The target is a DUF4357 domain-containing protein from Paenibacillaceae.

Target sequence: MLTIKAKLKPAPQSNLTANIFLNDATGVYDSSAGIYERVVLLPGSILAKHDTKGWIYRDLESLVRSEHVEKIGNQYKVLKPIVGSTSGTAAAVLGEGVVPNGFDEWKLATGKSINESGER

Starting minibinder sequence: PKLTENELFDAIYKILEAHKDELKKYFKKGKSKEAYKKFTKIAKKIVYAEAKKKGVEVDKDVFDEAFSRAFYQFQDENN

This is the structural model for those sequences.
Amino acid sequence: MLTIKAKLKPAPQSNLTANIFLNDATGVYDSSAGIYERVVLLPGSILAKHDTKGWIYRDLESLVRSEHVEKIGNQYKVLKPIVGSTSGTAAAVLGEGVVPNGFDEWKLATGKSINESGER
Amino acid sequence: PKLTENELFDAIYKILEAHKDELKKYFKKGKSKEAYKKFTKIAKKIVYAEAKKKGVEVDKDVFDEAFSRAFYQFQDENN
């Protein structure tokens, strides 16, 4: 039986420097990390509104309860680092109604996506 | 009896794997939303038909959750 691994969850506290950007979110992409721990969303990042029937909403609400995320109106603000996959974190930033490929959406400081940079 | 999210996830992920080459083309062309829409319909057909044969129910909201998790996991594993 295959295992559900697509989650948003607490990341270890650490001194991390942003290397990827999407809208009002900053993150750390680490190609050496496992696929489901590939992107850390950094404190101060703003995440959009999510469909209340979706797993991202439920994971974000759980992270609100653990004080990793603050709900502000219909948006979320990251308070402590959280981690997920490249596309899962992009979906969290972009919100409901978007089905992103995170490798195209996350941008390096150069303005190139992860795919365009070859950083996979 | 109803199928659980884990049982639905497993069935859906196998359906996506069976169409891996087509799905990878969608991802490469930046058409993940189109793939999501197409494969939601395909997976619903297969899963609901199989569930009916077995006399088990599929909760629509649980299916949608399982599909979303399977699709995002599949995309990141196959990008």
């Amino acid at each position: 039986m295959l295992t559900i691994k697509a989650k948003l969850k607490p990341a270890p506290q650490s001194n991390l420097t942003a290397n990827i950007f999407l809208n009002d979110a900053t993150g750390v992409y680490d190609s050496s990390a496992g696929i489901y721990e590939r992107v850390v969303l950094l404190p101060g990042s703003i995440l959009a509104k999510h469909d209340t029937k979706g797993w991202i909403y439920r994971d974000l609400e759980s992270l609100v309860r653990s004080e990793h995320v603050e709900k502000i109106g219909n948006q979320y603000k990251v308070l402590k680092p959280i981690v997920g996959s490249t596309s899962g974190t992009a979906a969290a930033v972009l919100g409901e109604g978007v089905v992103p490929n995170g490798f195209d959406e996350w941008k390096l400081a150069t303005g190139k996506s992860i795919n365009e940079s070859g950083e996979r | 009896p109803k199928l659980t999210e884990n049982e639905l996830f497993d069935a859906i992920y196998k359906i996506l794997e069976a169409h891996k080459d087509e799905l990878k083309k969608y991802f490469k062309k930046g058409k993940s939303k189109e793939a999501y829409k197409k494969f939601t319909k395909i997976a619903k057909k297969i899963v609901y038909a199989e569930a009916k044969k077995k006399g088990v129910e599929v909760d629509k909201d649980v299916f949608d959750e399982a599909f979303s998790r399977a699709f995002y996991q599949f995309q990141d594993e196959n990008n």

Every structure and outcome here is computed, and none has been measured by experiment.

## Design 1: F9Y

F9, in the binder's first helix, packs against target L2, T3 and I4. What happens when F9Y adds a hydroxyl to its ring?

Result: The mutation is predicted to weaken binding, and the starting design remains the running best. Y9 keeps target L2 and I4 but loses T3, and contacts shift elsewhere. A polar tip probably suits this largely hydrophobic patch poorly.

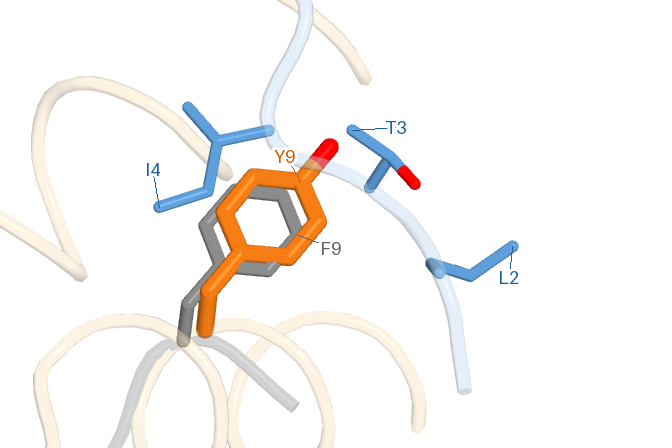
F9Y beside target L2, T3 and I4, with the old side chain gray, the new one orange and target residues blue. Throughout, dashed lines are the polar contacts of just the one model drawn; some don't hold up in repeat predictions, and the text doesn't count them.

## Design 2: F71M+D76E

In the binder's third helix, F71 rests on target V99, while D76 hydrogen-bonds to target S85 and S87. How does F71M+D76E fare?

Result: It comes out far behind in the prediction and is dropped. The binder cannot be placed reliably, so its new contacts are unknown. Losing the ring, lengthening the acid or both could be responsible.

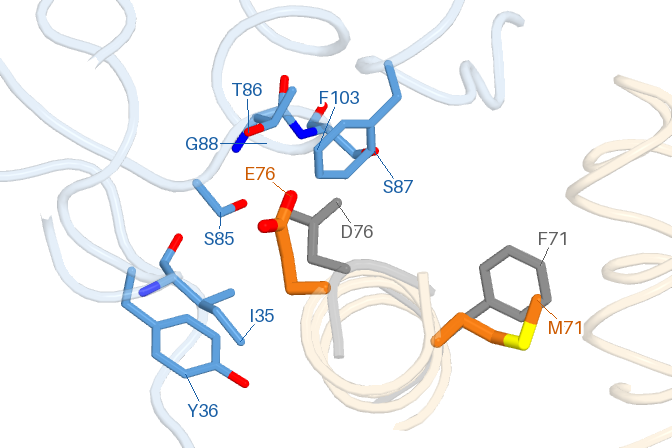
F71M+D76E laid onto the earlier design's pose, near target S85, T86, S87 and F103.

## Design 3: E65D

Binder E65, in helix 3, forms a salt bridge with target R58, lies against W55 and hydrogen-bonds to its backbone. What does shortening it with E65D do?

Result: E65D is predicted to strengthen binding and joins the running best. D65 keeps the salt bridge and hydrogen bond and now also touches target G54, while binder N79 gains a hydrogen bond to target N115. The shorter acid may do the same job with less flexibility to give up.

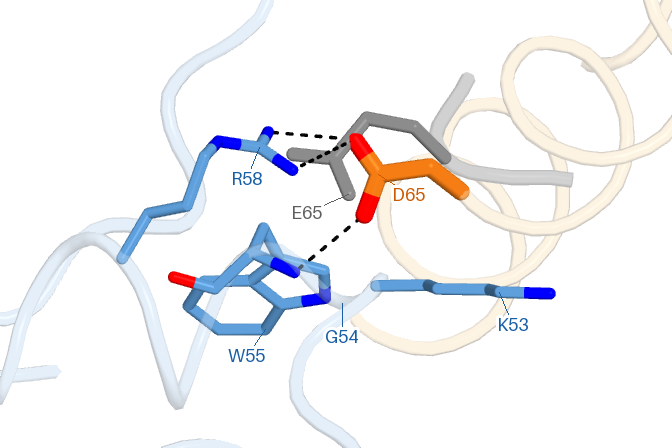
E65D with target K53, G54, W55 and R58.

## Design 4: Q73N+N79W

Binder Q73, in helix 3, hydrogen-bonds to the target backbone at T3, K5 and A6. The binder's terminal N79 bonds to target N101, N115 and R120 and touches F103. What follows from Q73N+N79W?

Result: Predicted binding weakens greatly, and neither mutation is kept. Of the backbone partners, N73 retains only target A6. W79 spreads over more of the target but loses the hydrogen bond to N101. Lost polar contacts may outweigh the added packing, though the two mutations cannot be judged separately.

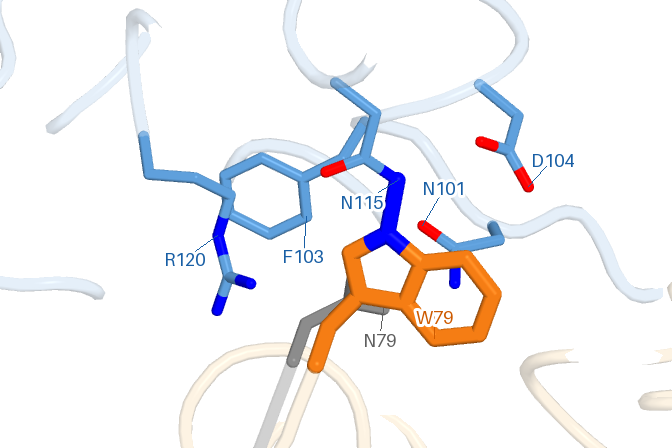
N79W among target N101, F103, D104, N115 and R120.

## Design 5: E77Y

At the end of helix 3, binder E77 touches target Y36 and hydrogen-bonds to it. Does trading the acid for a ring, E77Y, matter?

Result: The prediction is about level, so E77 stays. Y77 leaves target Y36 for neighboring I35, perhaps exchanging one modest contact for another.

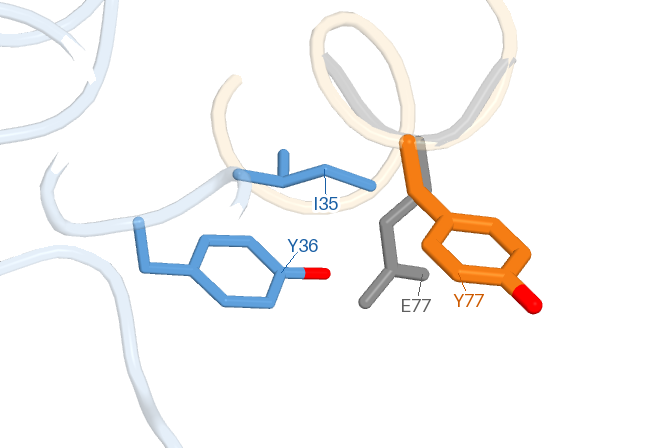
E77Y beside target I35 and Y36.

## Design 6: K33R

From helix 2, binder K33 hydrogen-bonds to the backbone of target G97 and leans on V99. What comes of K33R?

Result: Predicted binding hardly moves, and the running best stands. R33 makes the same contacts, as is reasonable for another long, positively charged side chain.

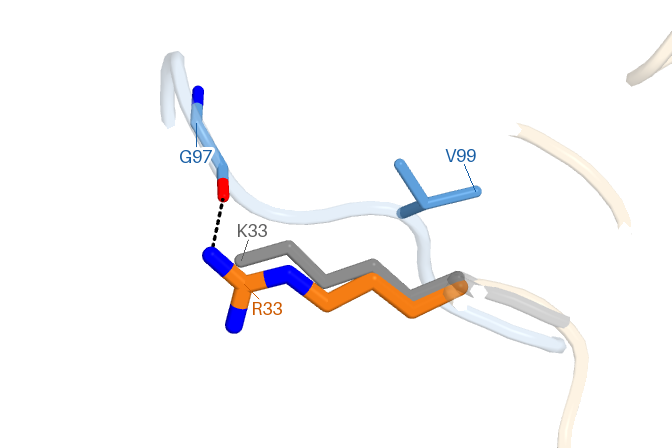
K33R with target G97 and V99.

## Design 7: Y72R

Binder Y72, in helix 3, sits among target W55, A91 and P100 and hydrogen-bonds to the V98 backbone. What if Y72R puts a charge there?

Result: The two designs roughly tie in the prediction, and Y72 is retained. R72 packs against target W55, S87 and G88, forms a salt bridge with E96 and bonds to the P100 backbone. These polar contacts plausibly compensate for the missing ring.

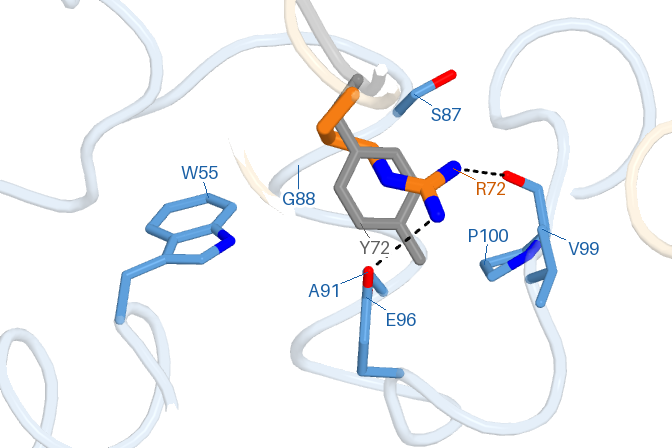
Y72R amid target W55, S87, A91, E96 and P100.

## Design 8: F71Y

The ring of binder F71 lies against target V99. How does the interface respond to the extra hydroxyl of F71Y?

Result: There is little predicted change, so F71 remains. Y71 still covers target V99, suggesting that the shared ring is what counts.

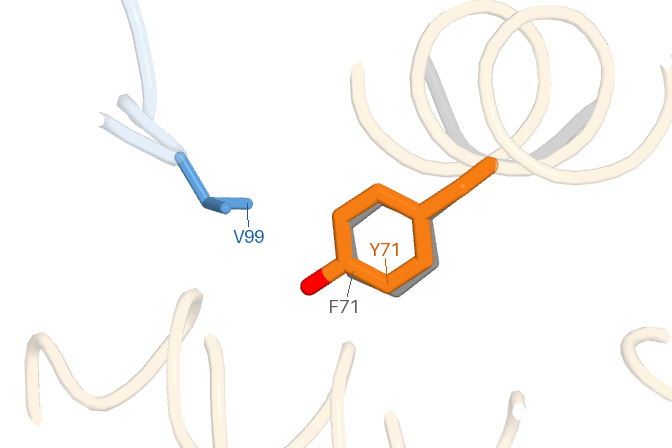
F71Y next to target V99.

## Design 9: Y13F

In helix 1, binder Y13 contacts target L2. What is the effect of removing its hydroxyl with Y13F?

Result: Binding is predicted to be much the same, and the mutation is left out. F13 also contacts target L2, so the hydroxyl appears dispensable.

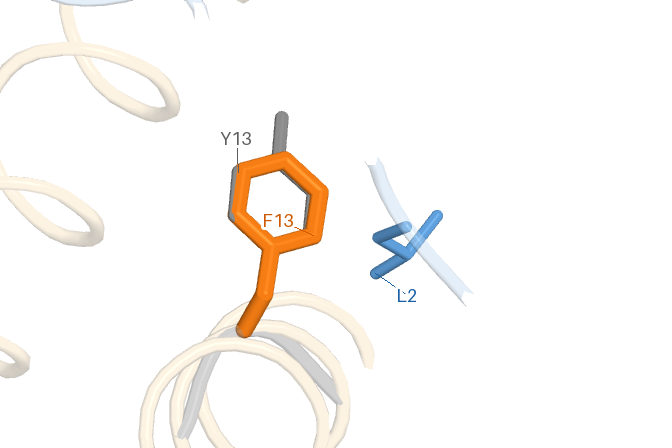
Y13F next to target L2.

## Design 10: S32A

Binder S32, in helix 2, only grazes target V99 and N101. What happens when S32A removes this hydroxyl?

Result: The design falls far behind in the prediction, and S32 stays. A32 still brushes target V99. Elsewhere, hydrogen bonds from binder D76 to the target T86 backbone and from binder N79 to target N115 disappear. The serine may help position the binder, but its own contacts do not explain so large a loss.

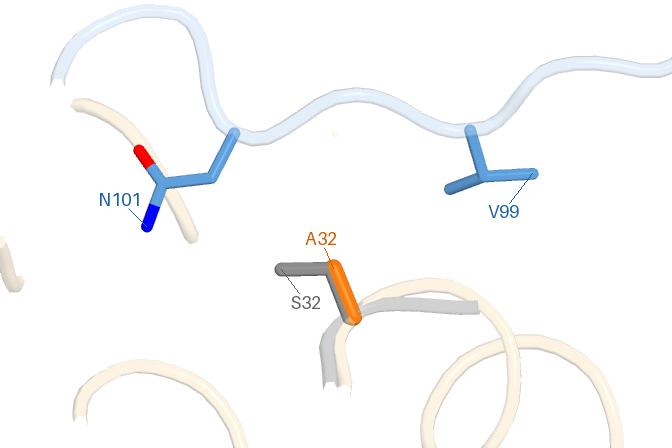
S32A near target V99 and N101.

## Design 11: D61P

Early in helix 3, binder D61 forms a salt bridge with target K53. Where does D61P leave the design?

Result: Weaker binding is predicted, and the proline is discarded. P61 has no lasting target contact, and binder Q73 stops packing against target K5. Losing the salt bridge may contribute, but proline also constrains the backbone and could disturb how the helix sits.

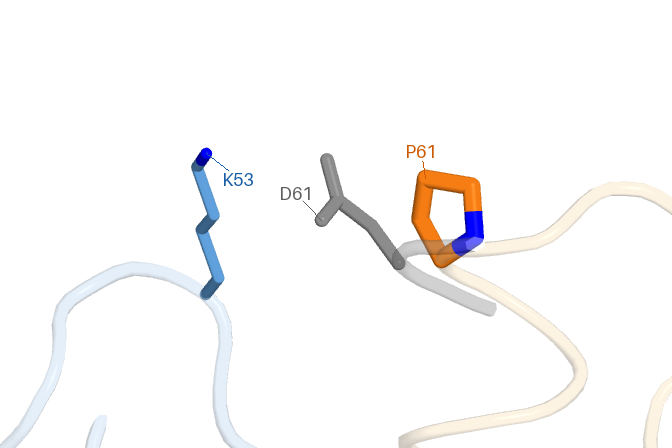
D61P near target K53.

## Design 12: E17Q+Q73R

Binder E17, in helix 1, scarcely reaches target L2. Binder Q73 bonds to the backbone of target T3, K5 and A6 and touches K5 and Y36. How does E17Q+Q73R compare?

Result: The pair comes out ahead in the prediction and is carried forward. Q17 makes no steady contact, and R73 exchanges the backbone bonds for a hydrogen bond to target Y36. Binder N6 now packs against target I4 and bonds to its backbone, while binder D61 loses its salt bridge. The binder may settle more favorably, but neither mutation can take the credit alone.

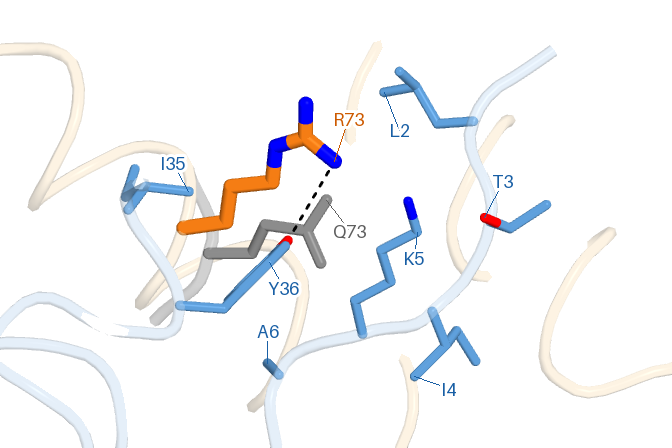
Q73R with target L2 through A6, I35 and Y36.

## Design 13: K33E+D61S

Binder K33 bonds to the target G97 backbone and touches V99, while binder D61 now only skims target K53. What does K33E+D61S do by reversing one charge and removing another?

Result: Predicted binding is essentially unchanged, and neither mutation is adopted. E33 loses the hydrogen bond but still lies against target V99, and S61 has no stable partner. Neither original charge seems essential, although opposing effects could be cancelling.

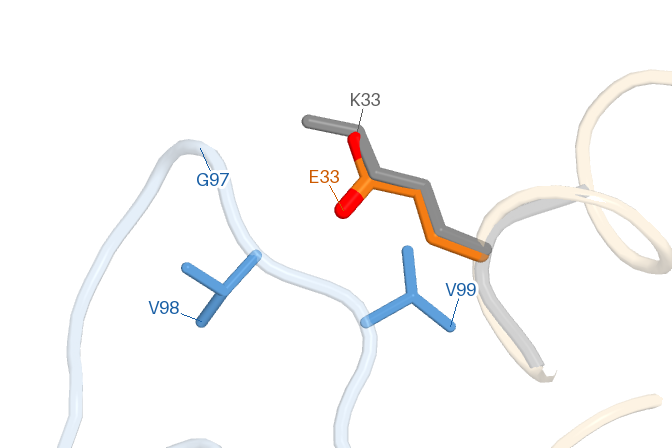
K33E beside target G97, V98 and V99.

## Design 14: E5D

Near the start of helix 1, binder E5 rests against target I4. Does the shorter acid of E5D make a difference?

Result: It makes almost none in the prediction, so E5 is kept. D5 loses steady contact, and binder N6 and R69 lose hydrogen bonds to the target backbone. The salt bridge from binder D61 to target K53 returns, possibly offsetting those losses.

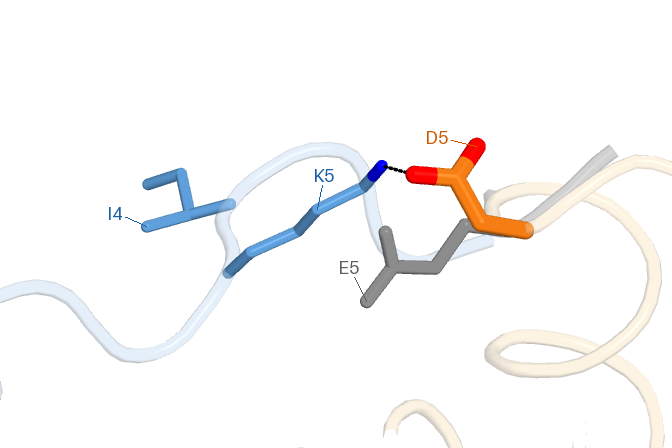
E5D near target I4 and K5.

## Design 15: D61L

In the running best, binder D61 makes only glancing contact with target K53. What if D61L makes this position hydrophobic?

Result: The design draws about level in the prediction and is set aside. L61 packs against target K53, while binder N6 loses its bond to the target I4 backbone. With serine and leucine both tolerated here, proline's earlier cost more likely came from its backbone geometry, though the running best has changed since.

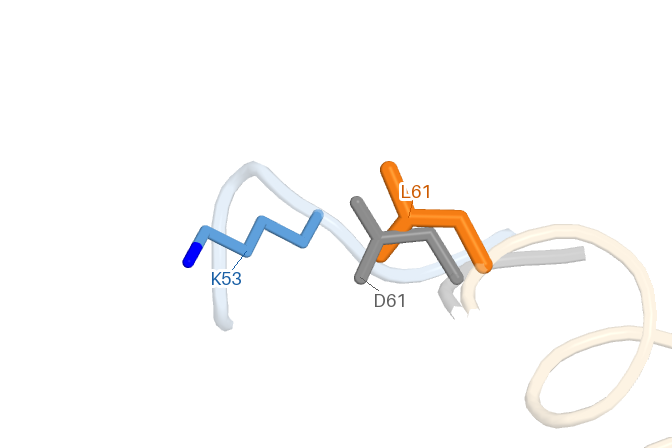
D61L beside target K53.

## Design 16: N79T

Binder N79 hydrogen-bonds to target N101 and N115, touches F103 and uses its backbone to bond to R120. How does N79T perform?

Result: No clear change in binding is predicted, and N79 stays. T79 loses the bond to target N115 but keeps the other contacts and adds packing against N101. Another small polar residue apparently serves about as well.

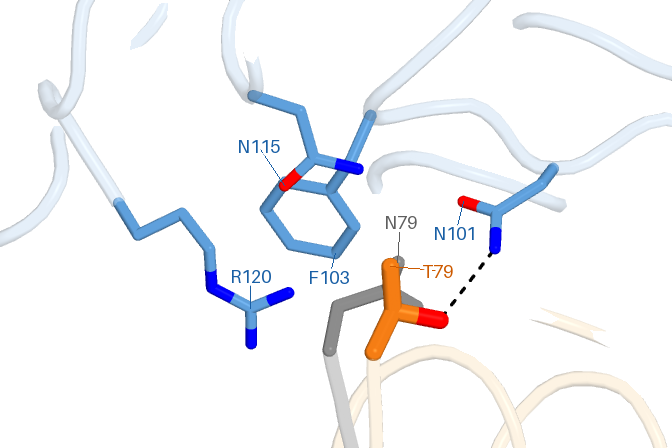
N79T among target N101, F103, N115 and R120.

## Design 17: F71S

Binder F71 still sits on target V99. What happens when F71S substitutes a small polar side chain?

Result: F71S is predicted to weaken binding sharply and is rejected. S71 hardly reaches target V99. Binder K33 also loses target G97 and V99, and binder Q75 loses its hydrogen bond to target S87. Since tyrosine is tolerated, a large ring probably both covers V99 and supports the surrounding contacts.

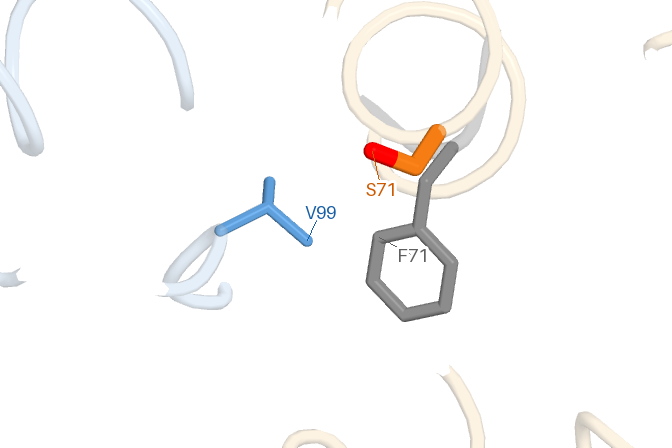
F71S near target V99.

## Design 18: R69I

Binder R69, in helix 3, packs against target I4, A6 and W55, bonds to the A6 backbone and lies near target R58. What does R69I bring?

Result: Stronger binding is predicted, making this the running best. I69 packs against target K7 and W55, while binder R73 gains target I35 and loses its hydrogen bond to Y36. Isoleucine likely relieves repulsion from the positive target R58 while keeping a nonpolar surface against W55.

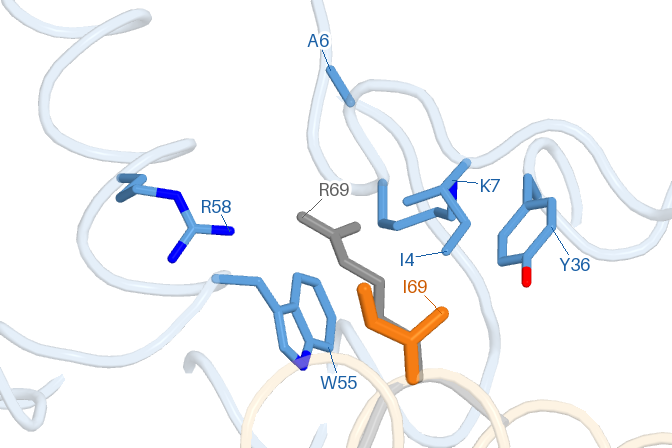
R69I with target I4, A6, K7, W55 and R58.

## Design 19: E5F+S32G

Binder E5 contacts target I4, and binder S32 lightly touches target V99 and N101. How does E5F+S32G turn out?

Result: It lands far behind in the prediction, and both mutations are dropped. F5 moves to target T3, G32 just brushes target V99, and binder D65 stops packing against target W55. The S32A result makes losing the serine a plausible cause, and glycine can loosen a helix, but E5F may contribute too.

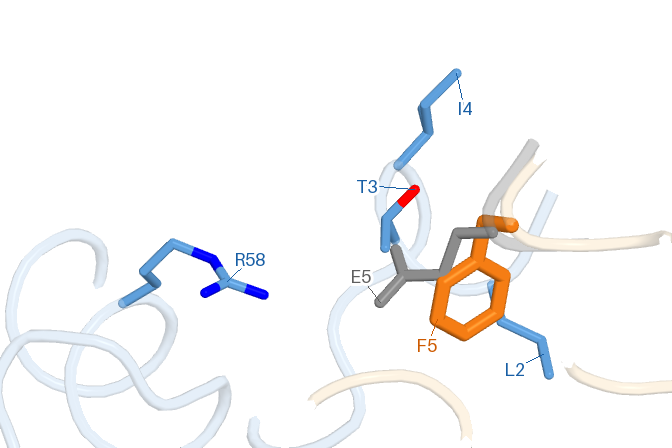
E5F with target L2, T3, I4 and R58.

## What this target wants

The overall best is design 18, which carries E17Q+E65D+R69I+Q73R. It comes out far ahead of the starting design in the prediction, with a confidently modelled interface.

Final sequence: PKLTENELFDAIYKILQAHKDELKKYFKKGKSKEAYKKFTKIAKKIVYAEAKKKGVEVDKDVFDDAFSIAFYRFQDENN

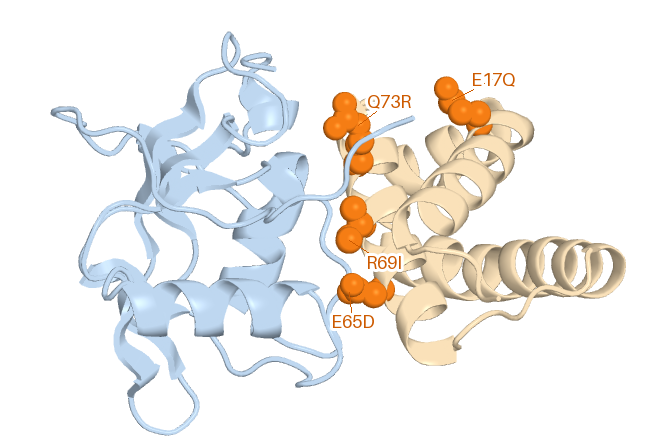
The final complex, with the target pale blue, the binder pale orange and side chains that differ from the start as orange spheres.

The predictions favor a binder whose third helix carries most of the interface. Near target W55 and R58, they prefer a short acid at binder position 65 and hydrophobic isoleucine over arginine at 69. Position 71 calls for an aromatic ring against target V99, while 72 accepts tyrosine or arginine against target W55. Arginine at 73, beside target I35 and Y36, is favored in combination with E17Q. Binder Q75, D76 and a small polar residue at 79 supply hydrogen bonds around target S87 and N101.

On the other helices, the predictions favor phenylalanine at binder position 9, against target L2 and I4, and serine at 32, despite its slight contact. Binder positions 13, 33 and 77 tolerate the substitutions tried, as does 61 apart from proline.

The mutations to avoid, on these predictions, are F9Y, D61P and especially S32A and F71S. The pairs F71M+D76E, Q73N+N79W and E5F+S32G are also strongly disfavored, though the share of each mutation is unresolved.